Editing a minibinder against bacterial ribosomal protein bS16

The starting design is a 75-residue minibinder that rests its first two helices, and the loop between them, against bS16, a protein of the bacterial small ribosomal subunit. None of these binders has been made or tested, and all structures and binding effects are predictions.

Target sequence: MERIRLQRFGRCHQPFYAIVVANKKSKRDGKCIERLGYYNPFAAGSEKTINLNIERYQYWFEKGAQPSDKAKYLFKLAKKTLRTENESQ

Starting binder: HNNPDEVATEAELRAVIRLGGRIIQKYLDRLSGEQFKRIVSILEYMREHPKKVTRRRLRRYRRTFERIRRAVENQ

A model of the two together, with the target as the first chain:
């Protein structure tokens, strides 16, 4: 069963988390089926905090991939951020 | 020592944003979904509305982050 979760990106000094689809049996391996986007908790100025492929997230969700609570919230944030960029500009 | 009702400086904001980010970075797997959501929502607000963040409000955010950090460390 696939999961949608956050994964540390690269070295431990990098500020990014990848949002990924991974197999449930993949423990700390970091191998993932698909990378859906990223979350940068240190974003400053006009840097993007989050970038998520909404369509691919929904595709995997409809196939039964289980998102973690943190991934669910970041999906909601990504949708809100995209909507704000389209409406307030 | 500064007026708490004044808008926080960019440097003051950045320091508190970094505090929230470091908590996420260090404790991601130990934060509950609610704790994670609370930190991220505060970070988002500070980034989207920096001119609305007074020093009083920033102090409150810092205390919230510290409280979450302590709760996670005491688990």

On the binder's first helix, R22, I24 and Q25 sit against target P41 and F42. The loop holds target K70 through backbone hydrogen bonds from L28 and L31. On the second helix, F36, K37, V40 and E44 cover a patch formed by target L6, Y39, K70, Y73, L74 and L77, while binder R47 reaches the target's backbone. Each mutant is made from the best design so far, called the reference, and compared with it.

The Q25D mutant's predicted binding parallels that of the reference. The glutamine makes hydrogen bonds involving backbone atoms with target R8, C12 and Y17, and leans on F42. Aspartate keeps Y17 and F42 and forms a salt bridge with R8, but lets go of C12. The gain and loss may cancel, and Q25 stays.

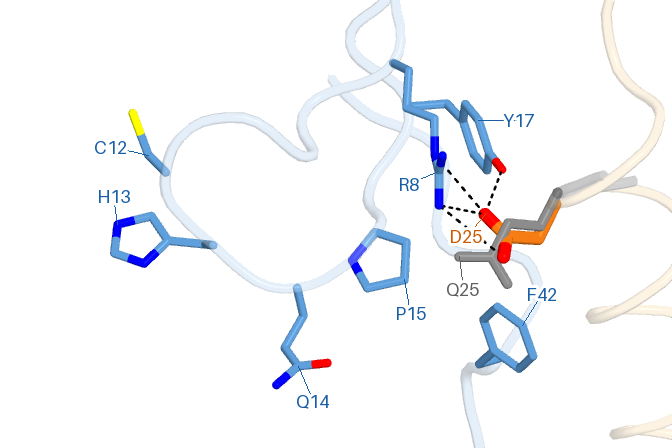
Q25D, with the old side chain in gray, the new one in orange, and target residues including R8, C12, Y17 and F42 in blue. In every panel, a dashed line is a polar contact in that particular model; the text follows the consensus of the predictions, so the two can differ.

When you put Q25M into the binder, predicted affinity rises. Methionine gives up the hydrogen bonds to target R8 and C12, keeps the backbone bond to Y17, and nestles among P15, F16, Y17, P41 and F42. This lining of prolines and aromatic rings probably suits a flexible, nonpolar side chain better than an amide or an acid. The mutant becomes the reference.

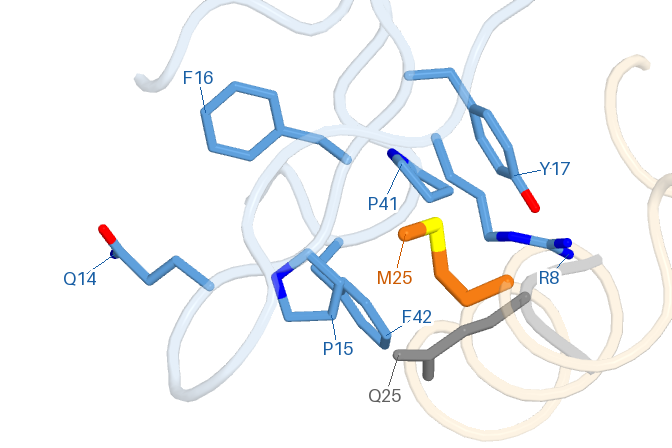
Q25M among target P15, F16, Y17, P41 and F42.

When E44P is introduced, modelled binding is greatly weakened. The second-helix glutamate rests against target L77, whereas proline finds no lasting contact. Binder I24 also loses a backbone hydrogen bond to target Y17 and picks up packing with Y39. Proline lacks the amide hydrogen a helix relies on, so it may distort this segment. The edit is dropped.

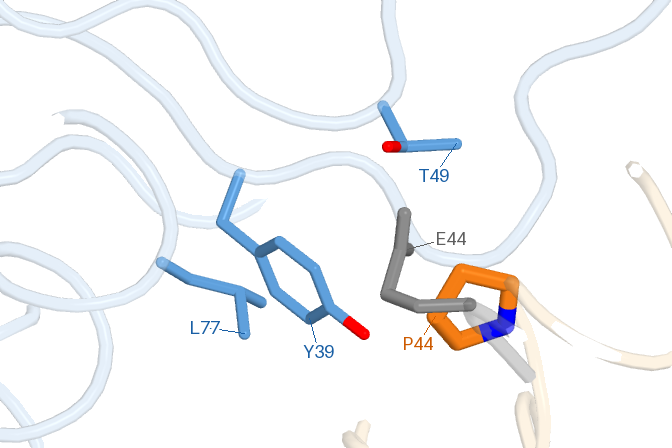
E44P with target Y39, T49 and L77.

The predicted binding verdict on G21F: much worse. This first-helix glycine only grazes target P41 and F42, and with phenylalanine the binder cannot be placed reliably. The likely reading is that the helix passes too close to the target loop to admit a ring, so glycine stays.

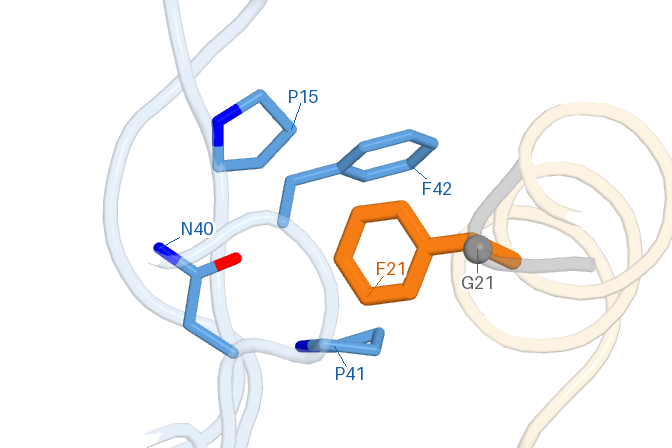
G21F beside target P15, N40, P41 and F42.

Carrying R22Q, the binder is essentially unchanged in predicted binding. Arginine and glutamine both lie against target F42 from the first helix, which suggests that this contact needs no positive charge. The reference keeps R22.

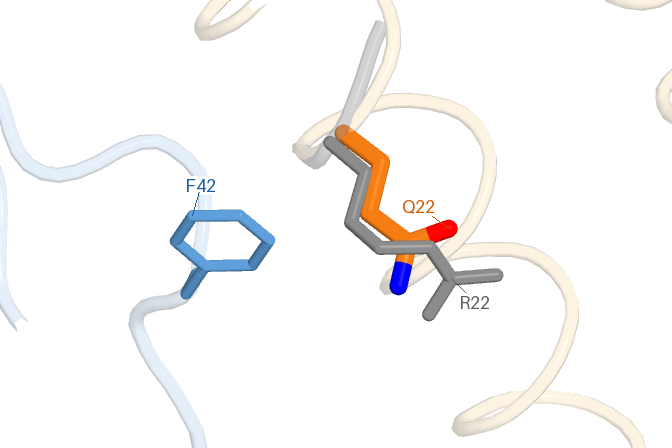
R22Q beside target F42.

The R18Y mutant is computed to bind about as well as the reference. On the first helix, tyrosine turns the arginine's glancing touch on target F42 into real packing. The contacts don't explain why that brings no benefit, and the edit is not kept.

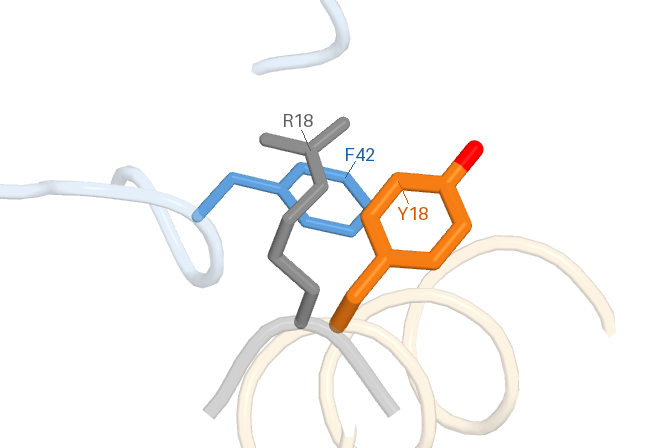
R18Y beside target F42.

When you put K52R into the binder, expected affinity holds. Neither side chain engages the target steadily from this loop after the second helix, and the charge is conserved. The backbone hydrogen bond from binder I24 to target Y17 disappears at no apparent cost. K52 stays.

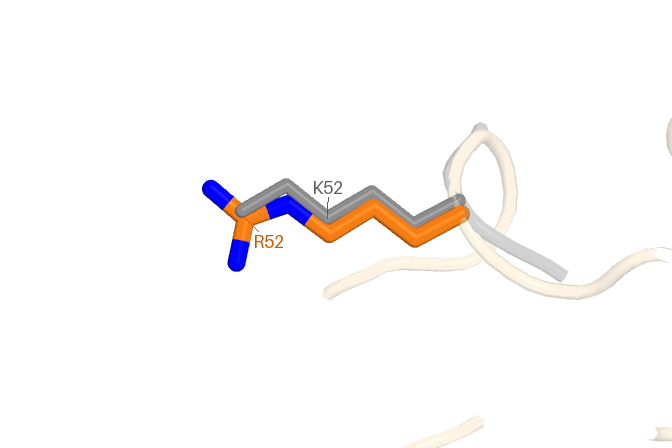
K52R, with no target residue near enough to draw.

When K37R is introduced, predicted binding is left about where it was. Both residues lie against target Y73 from the second helix, and either long, positive side chain can plausibly cover the ring. The reference is unchanged.

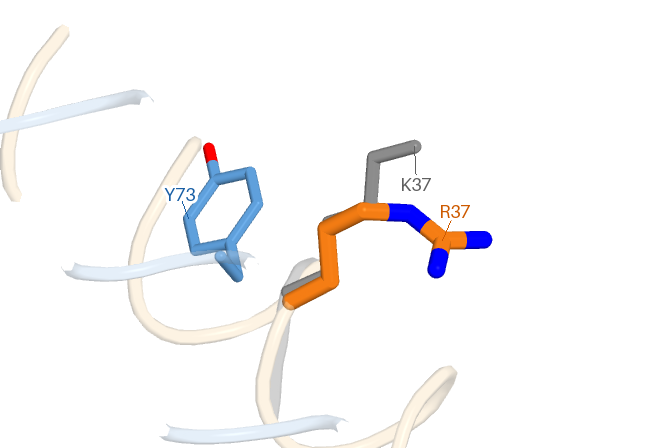
K37R beside target Y73.

The computed binding verdict on R47L: far worse. From the second helix, arginine hydrogen-bonds to the backbone of target P41 and A43 and also presses against A43. The leucine mutant yields no dependable bound structure. Leucine is shorter and its side chain cannot donate hydrogen bonds, so it probably releases an anchor on this target loop. R47 is retained.

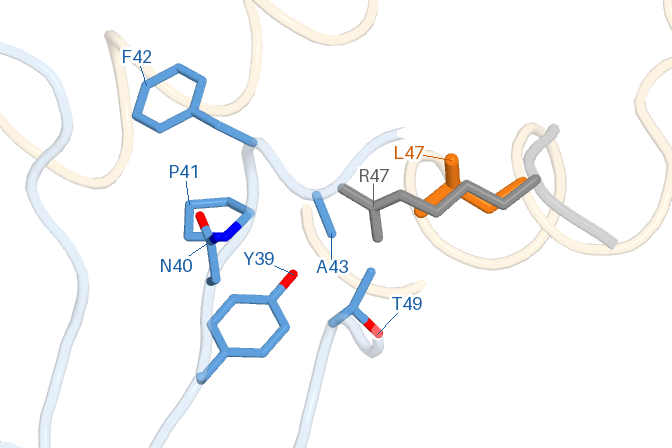
R47L with target Y39, P41, F42, A43 and T49.

Carrying F36L, the binder is severely impaired in predicted binding. This second-helix phenylalanine sits among target L6, K70, Y73 and L74, and no convincing complex emerges with leucine. Leucine is also hydrophobic, so the site seems to need the ring's size or flat shape as well. The edit is discarded.

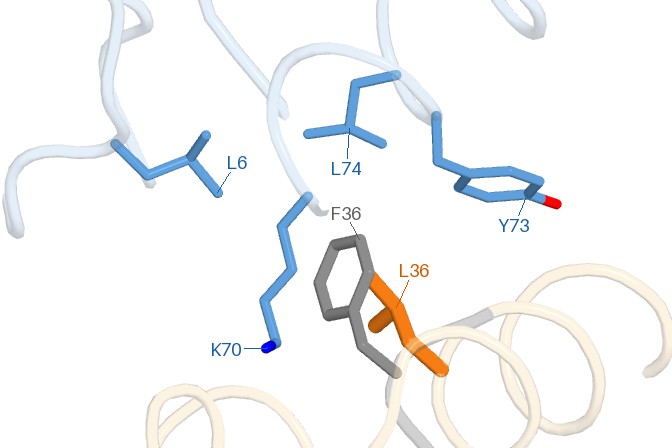
F36L among target L6, K70, Y73 and L74.

The L28D mutant outperforms the reference in predicted binding. The loop leucine lies against target L6, Y17 and K70. Aspartate gives up L6 but forms salt bridges with target R8, R28 and K70, hydrogen-bonds to Y17, and keeps the backbone bond to K70. Nearby, binder M25 gains packing against target R8 and loses its backbone bond to Y17. The leucine apparently sat beside positive charges that an acid can put to better use. L28D joins Q25M in the reference.

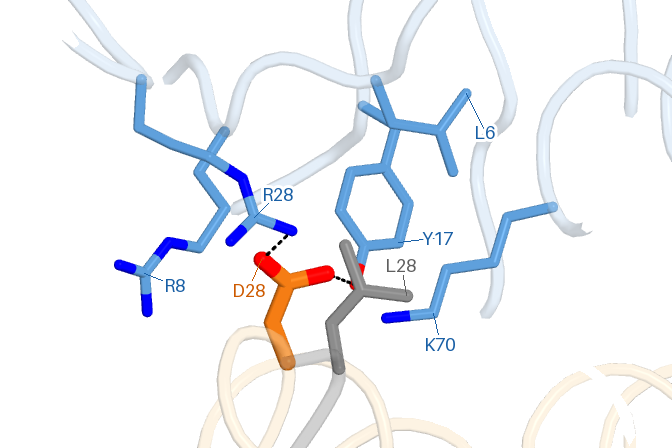
L28D among target L6, R8, Y17, R28 and K70.

When you put F36H into the binder, predicted affinity falls sharply. In the current reference, phenylalanine contacts target L6, Y17, K70 and L74, while the histidine mutant has no trustworthy placement. Histidine offers a flat ring, but a smaller and more polar one. Taken with F36L, this suggests that the site wants both bulk and hydrophobicity, and F36 stays.

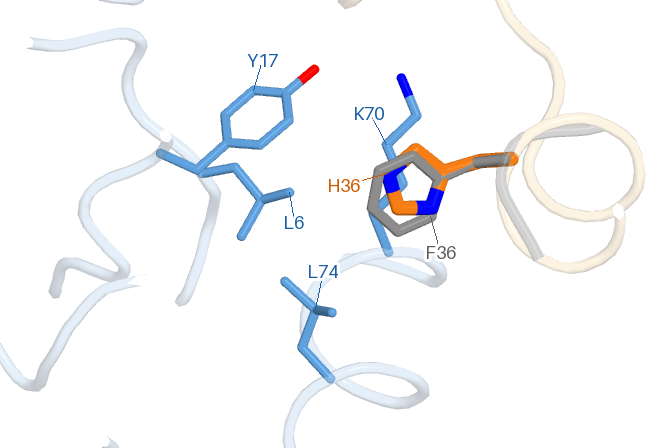
F36H laid onto the earlier design's pose, with target L6, Y17, K70 and L74.

When K37E is introduced, modelled binding is essentially unchanged. Glutamate rests on target Y73 just as lysine and arginine do. Since the charge can be reversed, the contact probably depends on the side chain's carbon stem. The reference keeps K37.

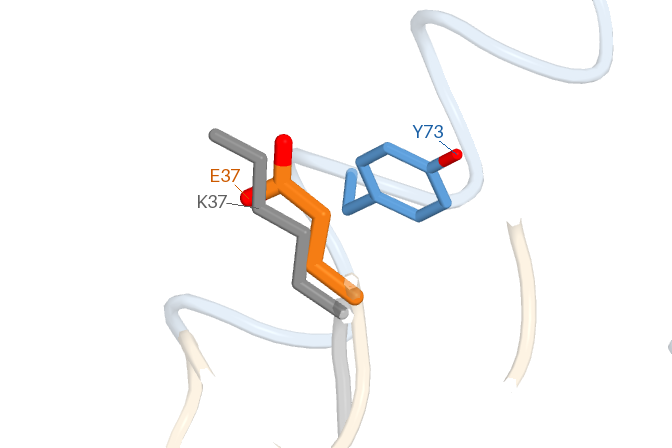
K37E beside target Y73.

The predicted binding verdict on G33A: improved. Near the start of the second helix, glycine only brushes target D69 and K70, while alanine settles against D69. Binder I24 loses its backbone hydrogen bond to target Y17. The added methyl may fill a small gap, steady the helix, or both. G33A is carried forward.

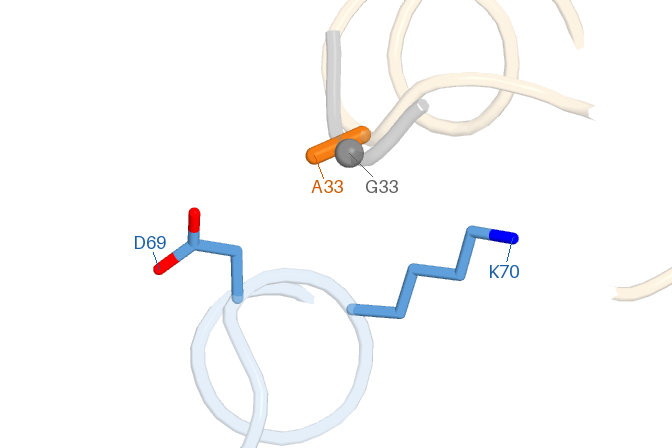
G33A beside target D69 and K70.

Carrying E44Q, the binder is expected to bind much like the new reference. Glutamine preserves the glutamate's packing against target L77. The charge therefore looks dispensable, which points to lost packing or backbone strain as the trouble with proline here. E44 stays.

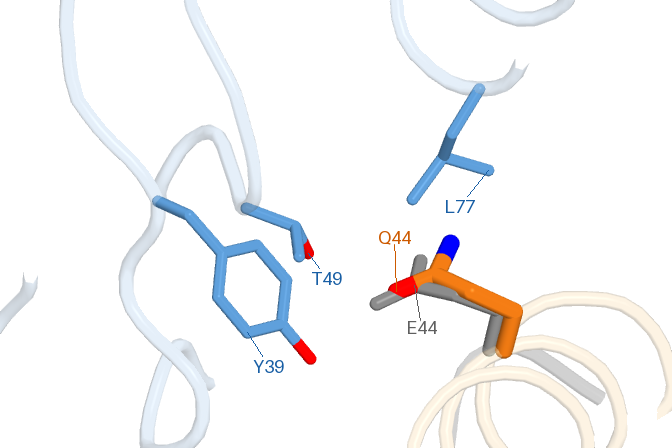
E44Q with target Y39, T49 and L77.

The D29E mutant's computed binding matches that of the reference. The loop aspartate forms a salt bridge with target R28, and the longer glutamate simply lies against that arginine. The bridge may matter little because binder D28 also pairs with target R28 in the reference. The edit is not kept.

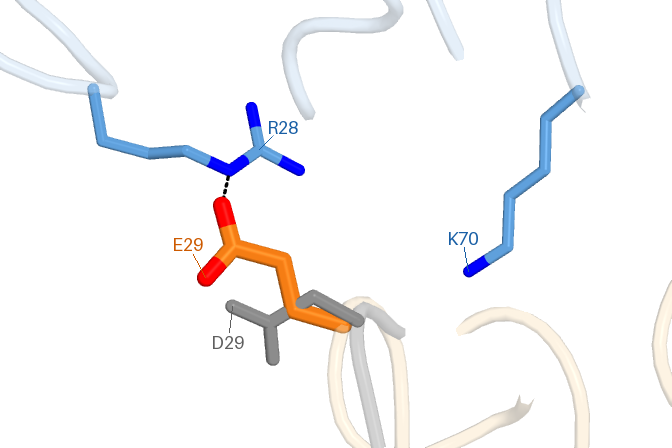
D29E with target R28 and K70.

When you put V40Y into the binder, predicted affinity drops steeply. Valine tucks against target Y39 and Y73 from the middle of the second helix, and the tyrosine mutant cannot be positioned with confidence. Most likely, a space that fits valine has no room for a large ring. V40 remains.

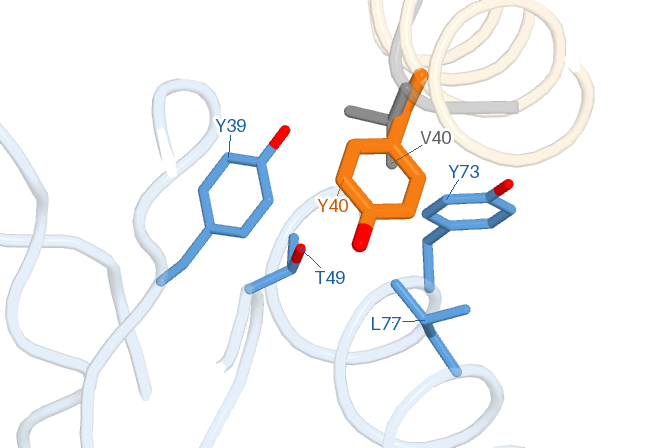
V40Y among target Y39, T49, Y73 and L77.

The best design overall is Q25M/L28D/G33A. It is predicted to bind far better than the starting design, and its interface is modelled with confidence.

Final binder: HNNPDEVATEAELRAVIRLGGRIIMKYDDRLSAEQFKRIVSILEYMREHPKKVTRRRLRRYRRTFERIRRAVENQ

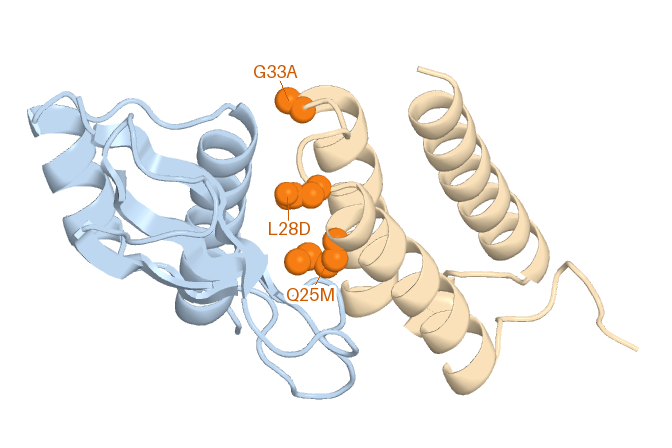
The final complex, with the target in pale blue, the binder in pale orange, and the side chains changed by Q25M/L28D/G33A as orange spheres.

For a binder to this target, the predictions favor a flexible hydrophobic residue such as methionine at position 25, facing target P15, F16, Y17, P41 and F42. They favor aspartate at binder position 28, within reach of target R8 and R28, and alanine over glycine at 33, against target D69. They also favor keeping binder F36 against target L6, K70 and L74, the compact V40 against target Y39 and Y73, and R47 for its hydrogen bonds to the target's loop backbone.

Binder positions 18, 22, 29, 37 and 52 tolerate the edits tried without a predicted gain, as does 44 with glutamine. The things to avoid, on these predictions, are large rings at 21 or 40, proline at 44, a smaller or more polar residue at 36, and a short nonpolar side chain at 47.